# Side-chain swaps in a nanobody against a DUF2255 family protein

The target was a DUF2255 family protein from unclassified Chloroflexota.

Target sequence: MSFPPATLALLDRTAEVDIETRSAKGAAHRVPIWVVVDGEDVFVRTYRGDKSRWYRELRAAPGALVAGSKRIGVRAVPATDRESIRRTSDAYRAKYAKSGSLNSMLRQAVLDTTLRLEPA

Starting nanobody sequence: DVQLVESGGGLVQPGGSLRLSCAASGFTDDDYTMGWFRQAPGKEREFIGAIFLFSNEAFYAVSEWGRFTISRDNSKNTLYLQMNSLRPEDTAVYYCAATDGPSYDSASDYQYWGQGTLVTVSS

Predicted complex (target, then binder):
């Protein structure tokens, strides 16, 4: 199942999208992240690595993306195959070419935190 | 509640050194990046460098010269900026800042700021 085209377009044009997640105890968290779109697929990664709270919480339970006024339910699927990692890295390079923070997102140490997001 | 308080600013002669401190509190985990910025009179805030709390790795602005070093004392929850070989051009208000977001090299990336500490480099 894929996201509607309008949702893909919104995510693609939004520089920083909030991710909402919850802890095991139910506390809600909302932080901005970088979301990229390649074709019909939506990918995310964390430069903080596998210790990142939003990454761990999203791996454990569905969350939501918030872009503008839209709240989009999502679930995470690990995307650690070579092609998904490459597609994600290429999409980050294209979308965030002018950011000094880009290189932290491309480091070998964080590539295995690549997730594909699906409608939840 | 994240709170940041800078200290250690003052008057120093050219060629001198100064160590700035940023006392941080309110972090609930290591999922933050802390940064140092400065703002000279009439200028935009300029990124100096950042440190990742989760790894203690430091990253510096492209124009970094090695005169400034960022470090952290985990036991005291304190961020430092060591500034050596100071010049009149380093005169500015220095700010520490924190972000939980995806980027860290621009002032707009940071949600939490201290009030700043003035460094004046002058004879």
């Amino acid at each position: 199942m894929s996201f509607p085209p309008a949702t893909l377009a919104l995510l693609d044009r939004t520089a920083e999208v909030d991710i909402e997640t919850r802890s095991a105890k139910g506390a809600a968290h909302r932080v901005p992240i970088w979301v990229v779109v390649d074709g019909e697929d939506v990918f995310v990664r964390t430069y903080r690595g596998d210790k990142s709270r939003w990454y761990r919480e999203l791996r454990a339970a569905p969350g939501a993306l918030v872009a503008g006024s839209k709240r989009i339910g999502v679930r995470a699927v690990p995307a650690t195959d070579r092609e998904s990692i490459r597609r994600t890295s290429d999409a980050y390079r294209a979308k965030y070419a002018k950011s000094g923070s880009l290189n932290s997102m491309l480091r070998q140490a964080v590539l295995d935190t690549t997730l594909r997001l699906e409608p939840a | 509640d994240v709170q940041l308080v800078e200290s250690g600013g003052g008057l120093v002669q050219p060629g001198g050194s100064l160590r700035l401190s940023c006392a941080a509190s309110g972090f609930t985990d290591d999922d933050y990046t802390m940064g140092w910025f400065r703002q000279a009179p009439g200028k935009e805030r300029e990124f100096i460098g950042a440190i990742f709390l989760f790894s203690n790795e430091a990253f510096y602005a492209v124009s970094e010269w090695g005169r400034f070093t960022i470090s952290r004392d985990n036991s005291k929850n304190t961020l430092y900026l060591q500034m050596n070989s100071l010049r009149p051009e380093d005169t500015a208000v220095y700010y520490c800042a924190a972000t939980d977001g995806p980027s860290y090299d621009s002032a707009s990336d940071y949600q939490y700021w201290g009030q700043g500490t003035l460094v004046t480099v002058s004879s």

All structures and outcomes here were predicted by a model rather than measured, and real binding may differ.

1. The swaps F54N+S55N were predicted to improve binding over the starting design. In the binder's CDR2 loop, Asn54 lay against target Arg48 as Phe54 had, while Asn55 grazed target Arg48 and Arg107, where serine had made no steady contact. Binder Thr33 gained a hydrogen bond to Arg48, and binder Asp31 lost its salt bridge to it. Polar amides may suit this charged patch, though neither swap was tested alone. This mutant became the baseline.

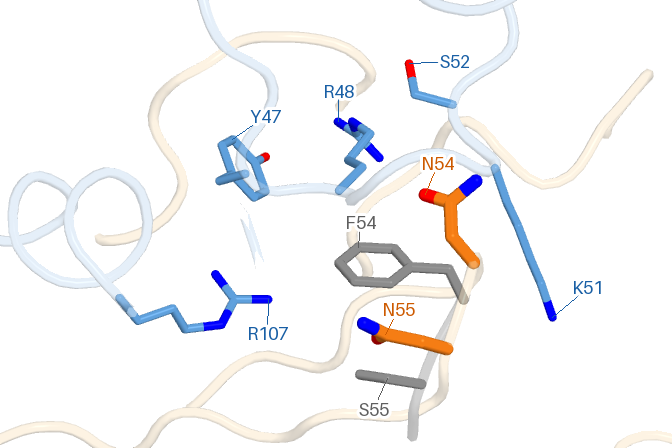
F54N+S55N near target Arg48 and Arg107, with old side chains gray, new ones orange and target residues blue. Dashes in these pictures mark polar contacts in a single prediction; only those that persist from model to model count as bonds in the text.

2. With D100P+P102I, the nanobody was predicted to bind far worse. In CDR3, Asp100 had touched target Val31 and made a backbone hydrogen bond to Arg48, while Pro102 had nestled against target Glu16, Pro32, Ile33 and Trp34. The mutant could not be placed reliably. Moving a proline may have distorted the loop.

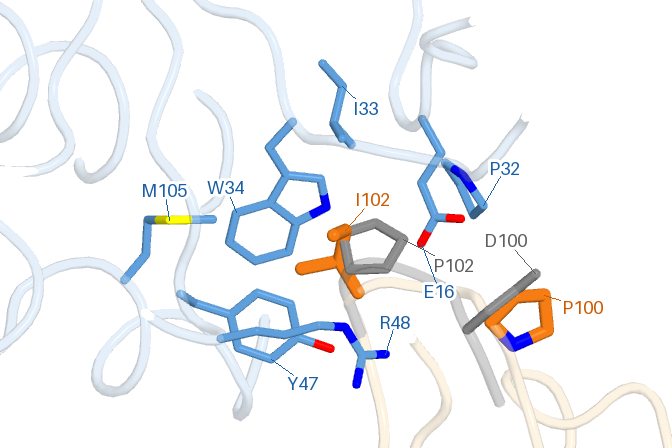
D100P+P102I beside target Glu16, Pro32, Trp34 and Arg48.

3. P102L+D105N was strongly disfavored by the calculation. It replaced the same proline and removed the charge of binder Asp105, which had hydrogen-bonded to target Ser101 and the backbone of target Gly100. No dependable complex emerged, and the two effects could not be separated.

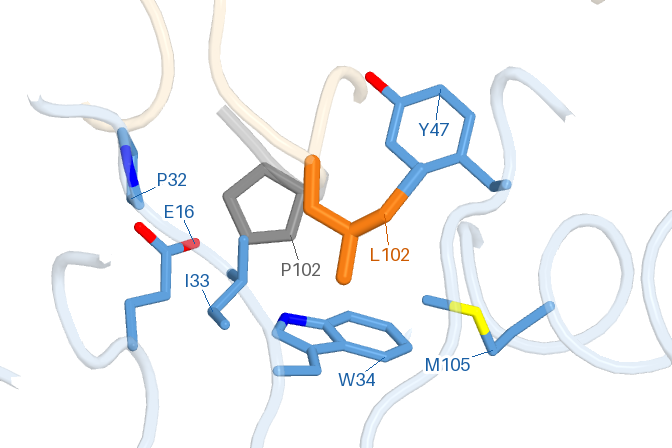
P102L among target Glu16, Pro32, Ile33 and Trp34.

4. F52D+S103L made the modelled interaction much weaker. Binder Phe52 had rested on target Tyr47 and Ser104, and binder Ser103 had only brushed the target. The mutant's placement was uncertain, but aspartate would replace aromatic packing poorly, and leucine may have been too bulky.

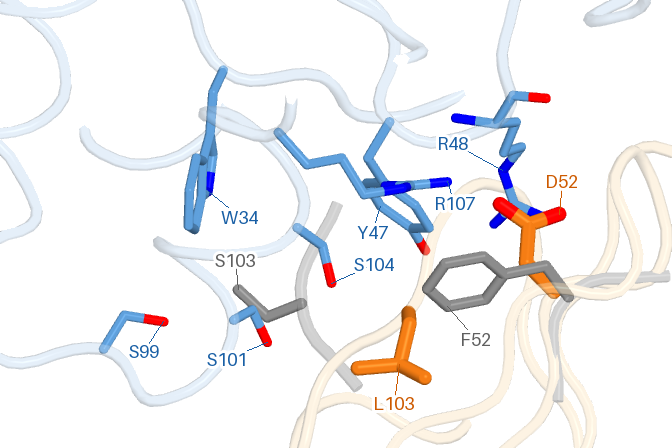
F52D+S103L laid onto the baseline's pose, near target Trp34, Tyr47 and Ser104.

5. After G101R, the modelled interface improved. Binder Gly101 had offered only backbone hydrogen bonds, to target Tyr47 and Arg48. Arginine kept the bond to Tyr47, packed against target Glu16 and Pro32, and formed a salt bridge with Glu16. Binder Asp109 no longer sat close to that like-charged glutamate, and binder Asp29 and Asp31 gained hydrogen bonds to target His29. Better charge pairing and added packing probably outweighed the hydrogen bonds lost to Tyr47 and Arg48. The swap joined F54N+S55N in the baseline.

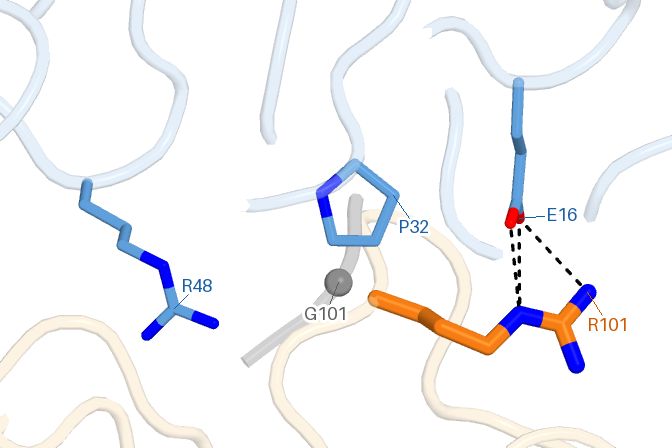
G101R with target Glu16, Pro32 and Arg48.

6. R101N+D105N was predicted to impair binding severely. Binder Asn101 hydrogen-bonded to target Glu16 but lacked arginine's salt bridge and packing, whereas binder Asn105 still engaged target Gly100 and Ser101. The contacts pointed toward position 101, although the paired swaps could not establish that.

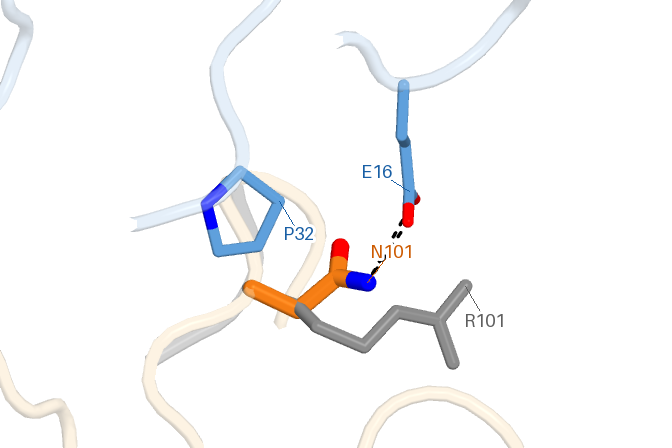
R101N beside target Glu16 and Pro32.

7. The calculation heavily disfavored D31K+R101H. In CDR1, Asp31 had hydrogen-bonded to target His29 and Ser52 and to the backbone of Arg53 and Trp54. A lysine side chain cannot accept such bonds, and histidine, short and mostly neutral, would be a poorer partner than arginine for target Glu16. Either could explain why no convincing arrangement was found.

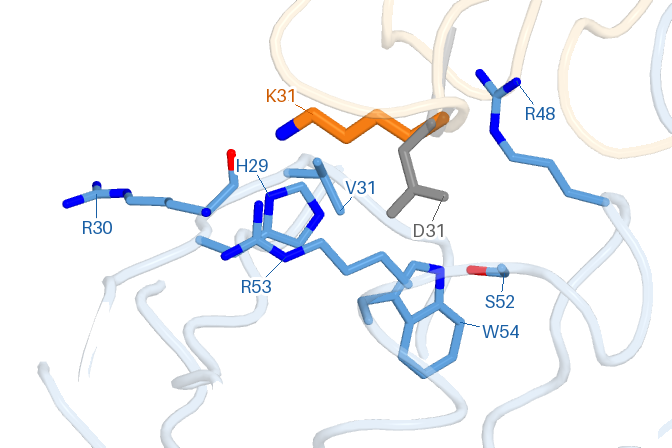
D31K superimposed on the baseline's pose, near target His29, Ser52, Arg53 and Trp54.

8. With N54F+Y104F, the modelled interface deteriorated sharply. Binder Phe54 still lay on target Arg48, and binder Phe104 kept tyrosine's contacts with target Ser101 and Ser104. Farther away, binder Asp29 and Asp31 lost their hydrogen bonds to target His29, and binder Asp109 again approached target Glu16. Contacts at the swapped positions did not explain so large a decline.

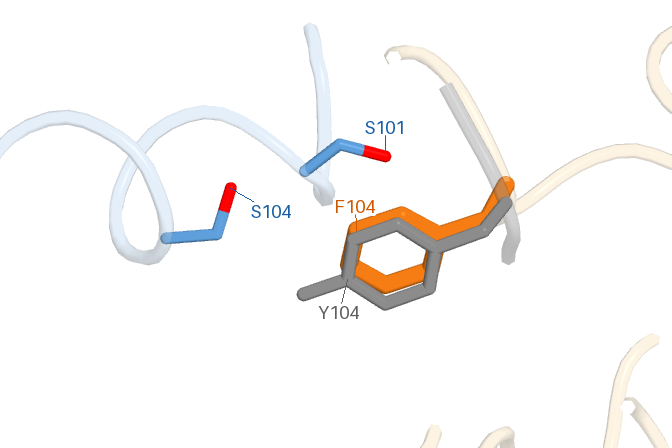
Y104F next to target Ser101 and Ser104.

9. The N54W+P102L mutant was predicted to bind much worse. Binder Asn54 had contacted target Arg48, and Pro102 had fitted among target Glu16, Pro32, Ile33, Trp34 and Tyr47. Both replacements were larger and may have crowded these sites, but there was no trustworthy structure to confirm it.

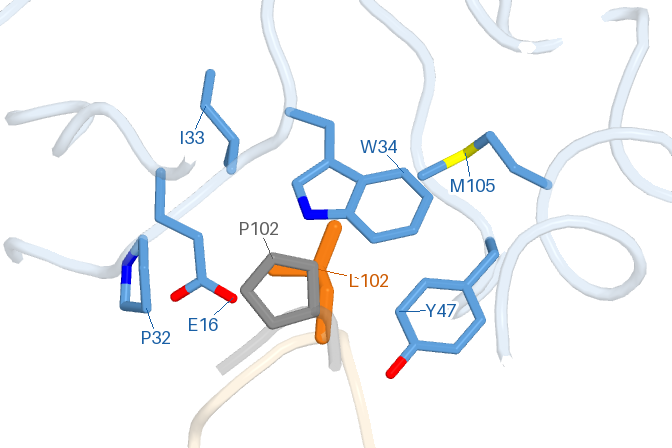
P102L with target Pro32, Ile33, Trp34 and Tyr47.

10. E57R+P102T greatly weakened the modelled interaction. Binder Glu57 had formed a salt bridge with target Arg107, so arginine would put like charges together. Threonine also removed the proline ring from CDR3. The binding geometry was unresolved, and either swap could have been responsible.

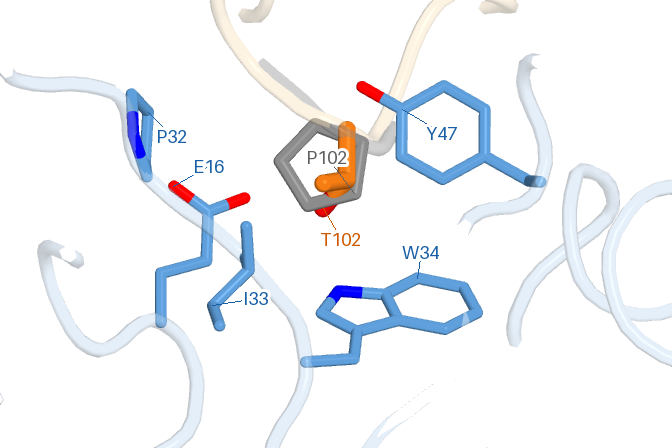
P102T laid onto the baseline's pose, among target Glu16, Pro32, Trp34 and Tyr47.

11. P102S alone was strongly disfavored by the calculation. Serine made backbone hydrogen bonds to target Glu16 and Tyr47 and bonded to the backbone of Pro32, but of proline's broad packing it kept only the contact with Trp34. The new polar bonds apparently could not replace the ring's fit and rigidity, a reading consistent with the isoleucine, leucine and threonine mutants.

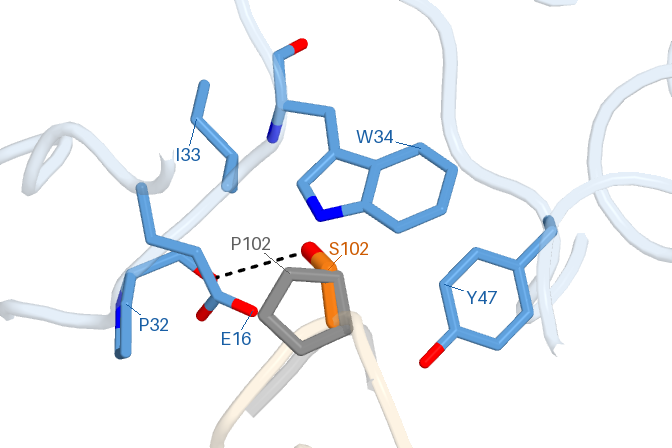
P102S among target Glu16, Pro32, Ile33, Trp34 and Tyr47.

12. D100Q+D105N left predicted binding about the same. Binder Gln100 leaned on target Val31 rather than Pro32, and Asn105 maintained contact with target Gly100 and Ser101. Neither negative charge seemed essential, which suggested that the earlier mutants containing D105N had suffered mainly from their other swaps. The baseline was retained.

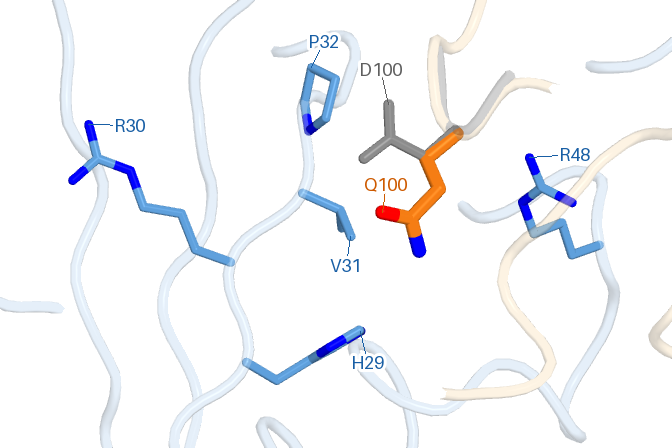
D100Q near target Val31, Pro32 and Arg48.

13. R101E was predicted to impair binding greatly. Binder Arg101 had paired with target Glu16 and lain against Pro32, whereas the mutant found no well-defined position on the target. Repulsion between the new glutamate and Glu16, in place of a salt bridge, was the likely cause.

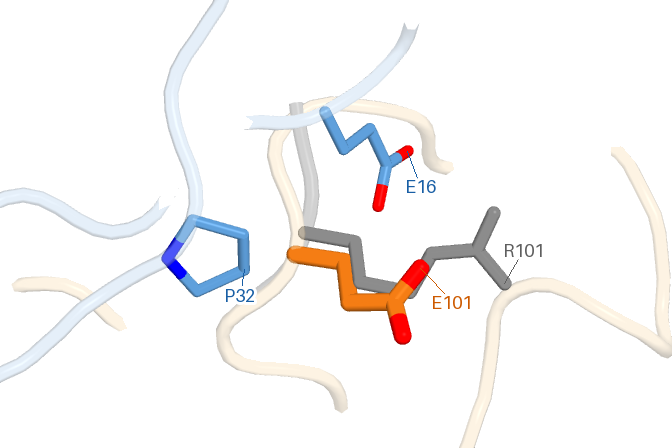
R101E superimposed on the baseline's pose, beside target Glu16 and Pro32.

14. With Y104W+D105T, the modelled interaction became stronger. Binder Trp104 preserved tyrosine's contacts with target Ser101 and Ser104 and also reached target Tyr47. Binder Thr105 stayed against target Gly100 but gave up aspartate's hydrogen bonds. The broader aromatic ring may have more than repaid that loss, although neither swap was isolated. Both were carried into the baseline.

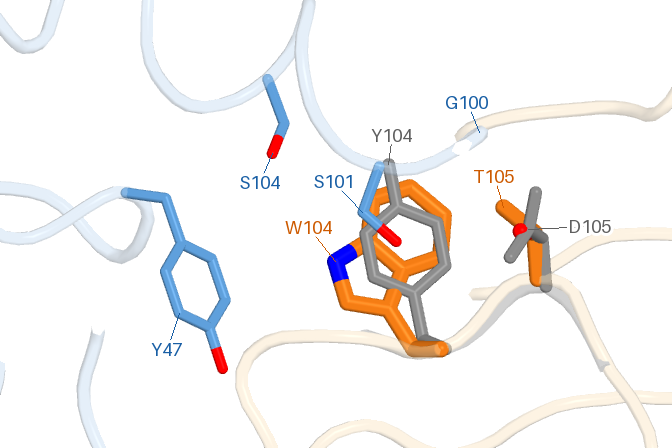
Y104W+D105T with target Tyr47, Gly100, Ser101 and Ser104.

15. The S103G mutant was predicted to bind worse. Both serine and glycine only skimmed target Glu16, Trp34 and Ser101, so direct contacts explained little. Elsewhere, binder Pro102 traded packing against target Tyr47 for a backbone hydrogen bond, binder Phe59 left target Ser104, and binder Asp109 neared Glu16. Glycine may have loosened the loop.

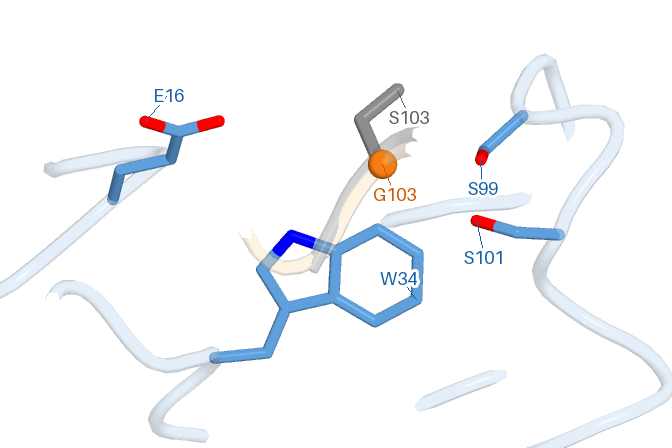
S103G near target Glu16, Trp34, Ser99 and Ser101.

16. R101G+T105R caused the modelled interface to deteriorate badly. Binder Gly101 made backbone hydrogen bonds to target Tyr47 and Arg48 but lost the salt bridge to Glu16 and the packing around it. Binder Arg105 lay against target Gly100 and Ser101. Losing Arg101 was a plausible cause, given the earlier single swaps there, though Arg105 may have contributed.

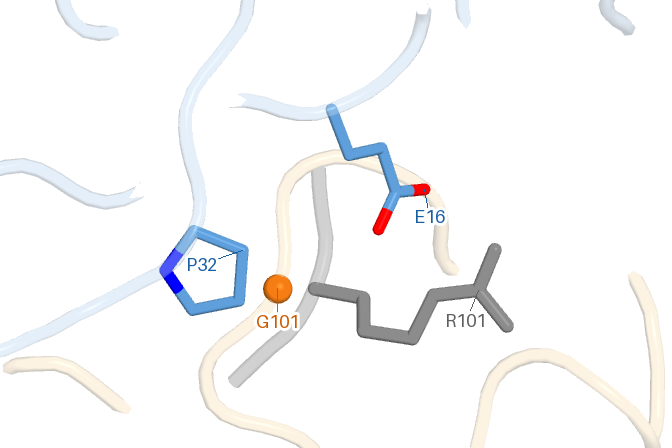
R101G beside target Glu16 and Pro32.

The best design was mutant 14, which carried F54N+S55N+G101R+Y104W+D105T. It was predicted to bind far better than the starting nanobody, and its interface was modelled with confidence.

Final sequence: DVQLVESGGGLVQPGGSLRLSCAASGFTDDDYTMGWFRQAPGKEREFIGAIFLNNNEAFYAVSEWGRFTISRDNSKNTLYLQMNSLRPEDTAVYYCAATDRPSWTSASDYQYWGQGTLVTVSS

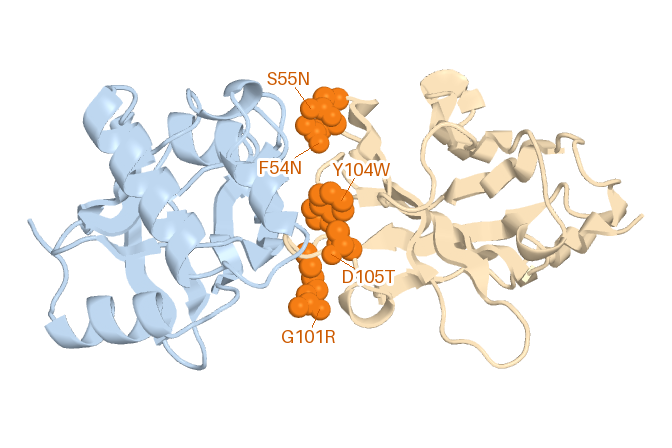
The whole final complex, with the target pale blue, the binder pale orange and side chains that differ from the start as orange spheres.

Against this target, the predictions favored a CDR3 with arginine at 101 to pair with target Glu16, and proline at 102 to fit against target Pro32, Ile33, Trp34 and Tyr47. They preferred serine to glycine at 103. Tryptophan at 104, reaching target Tyr47, was favored together with threonine at 105, as were paired asparagines at 54 and 55 near target Arg48. Binder positions 100 and 105 tolerated neutral amides.

The favored interface also kept binder Asp29 and Asp31 against target His29 and Arg53, aromatic Phe52 on target Tyr47, and acidic Glu57 opposite target Arg107, though none was tested alone. The clearest things to avoid were replacing the binder's Pro102 and removing or reversing the positive charge at its position 101.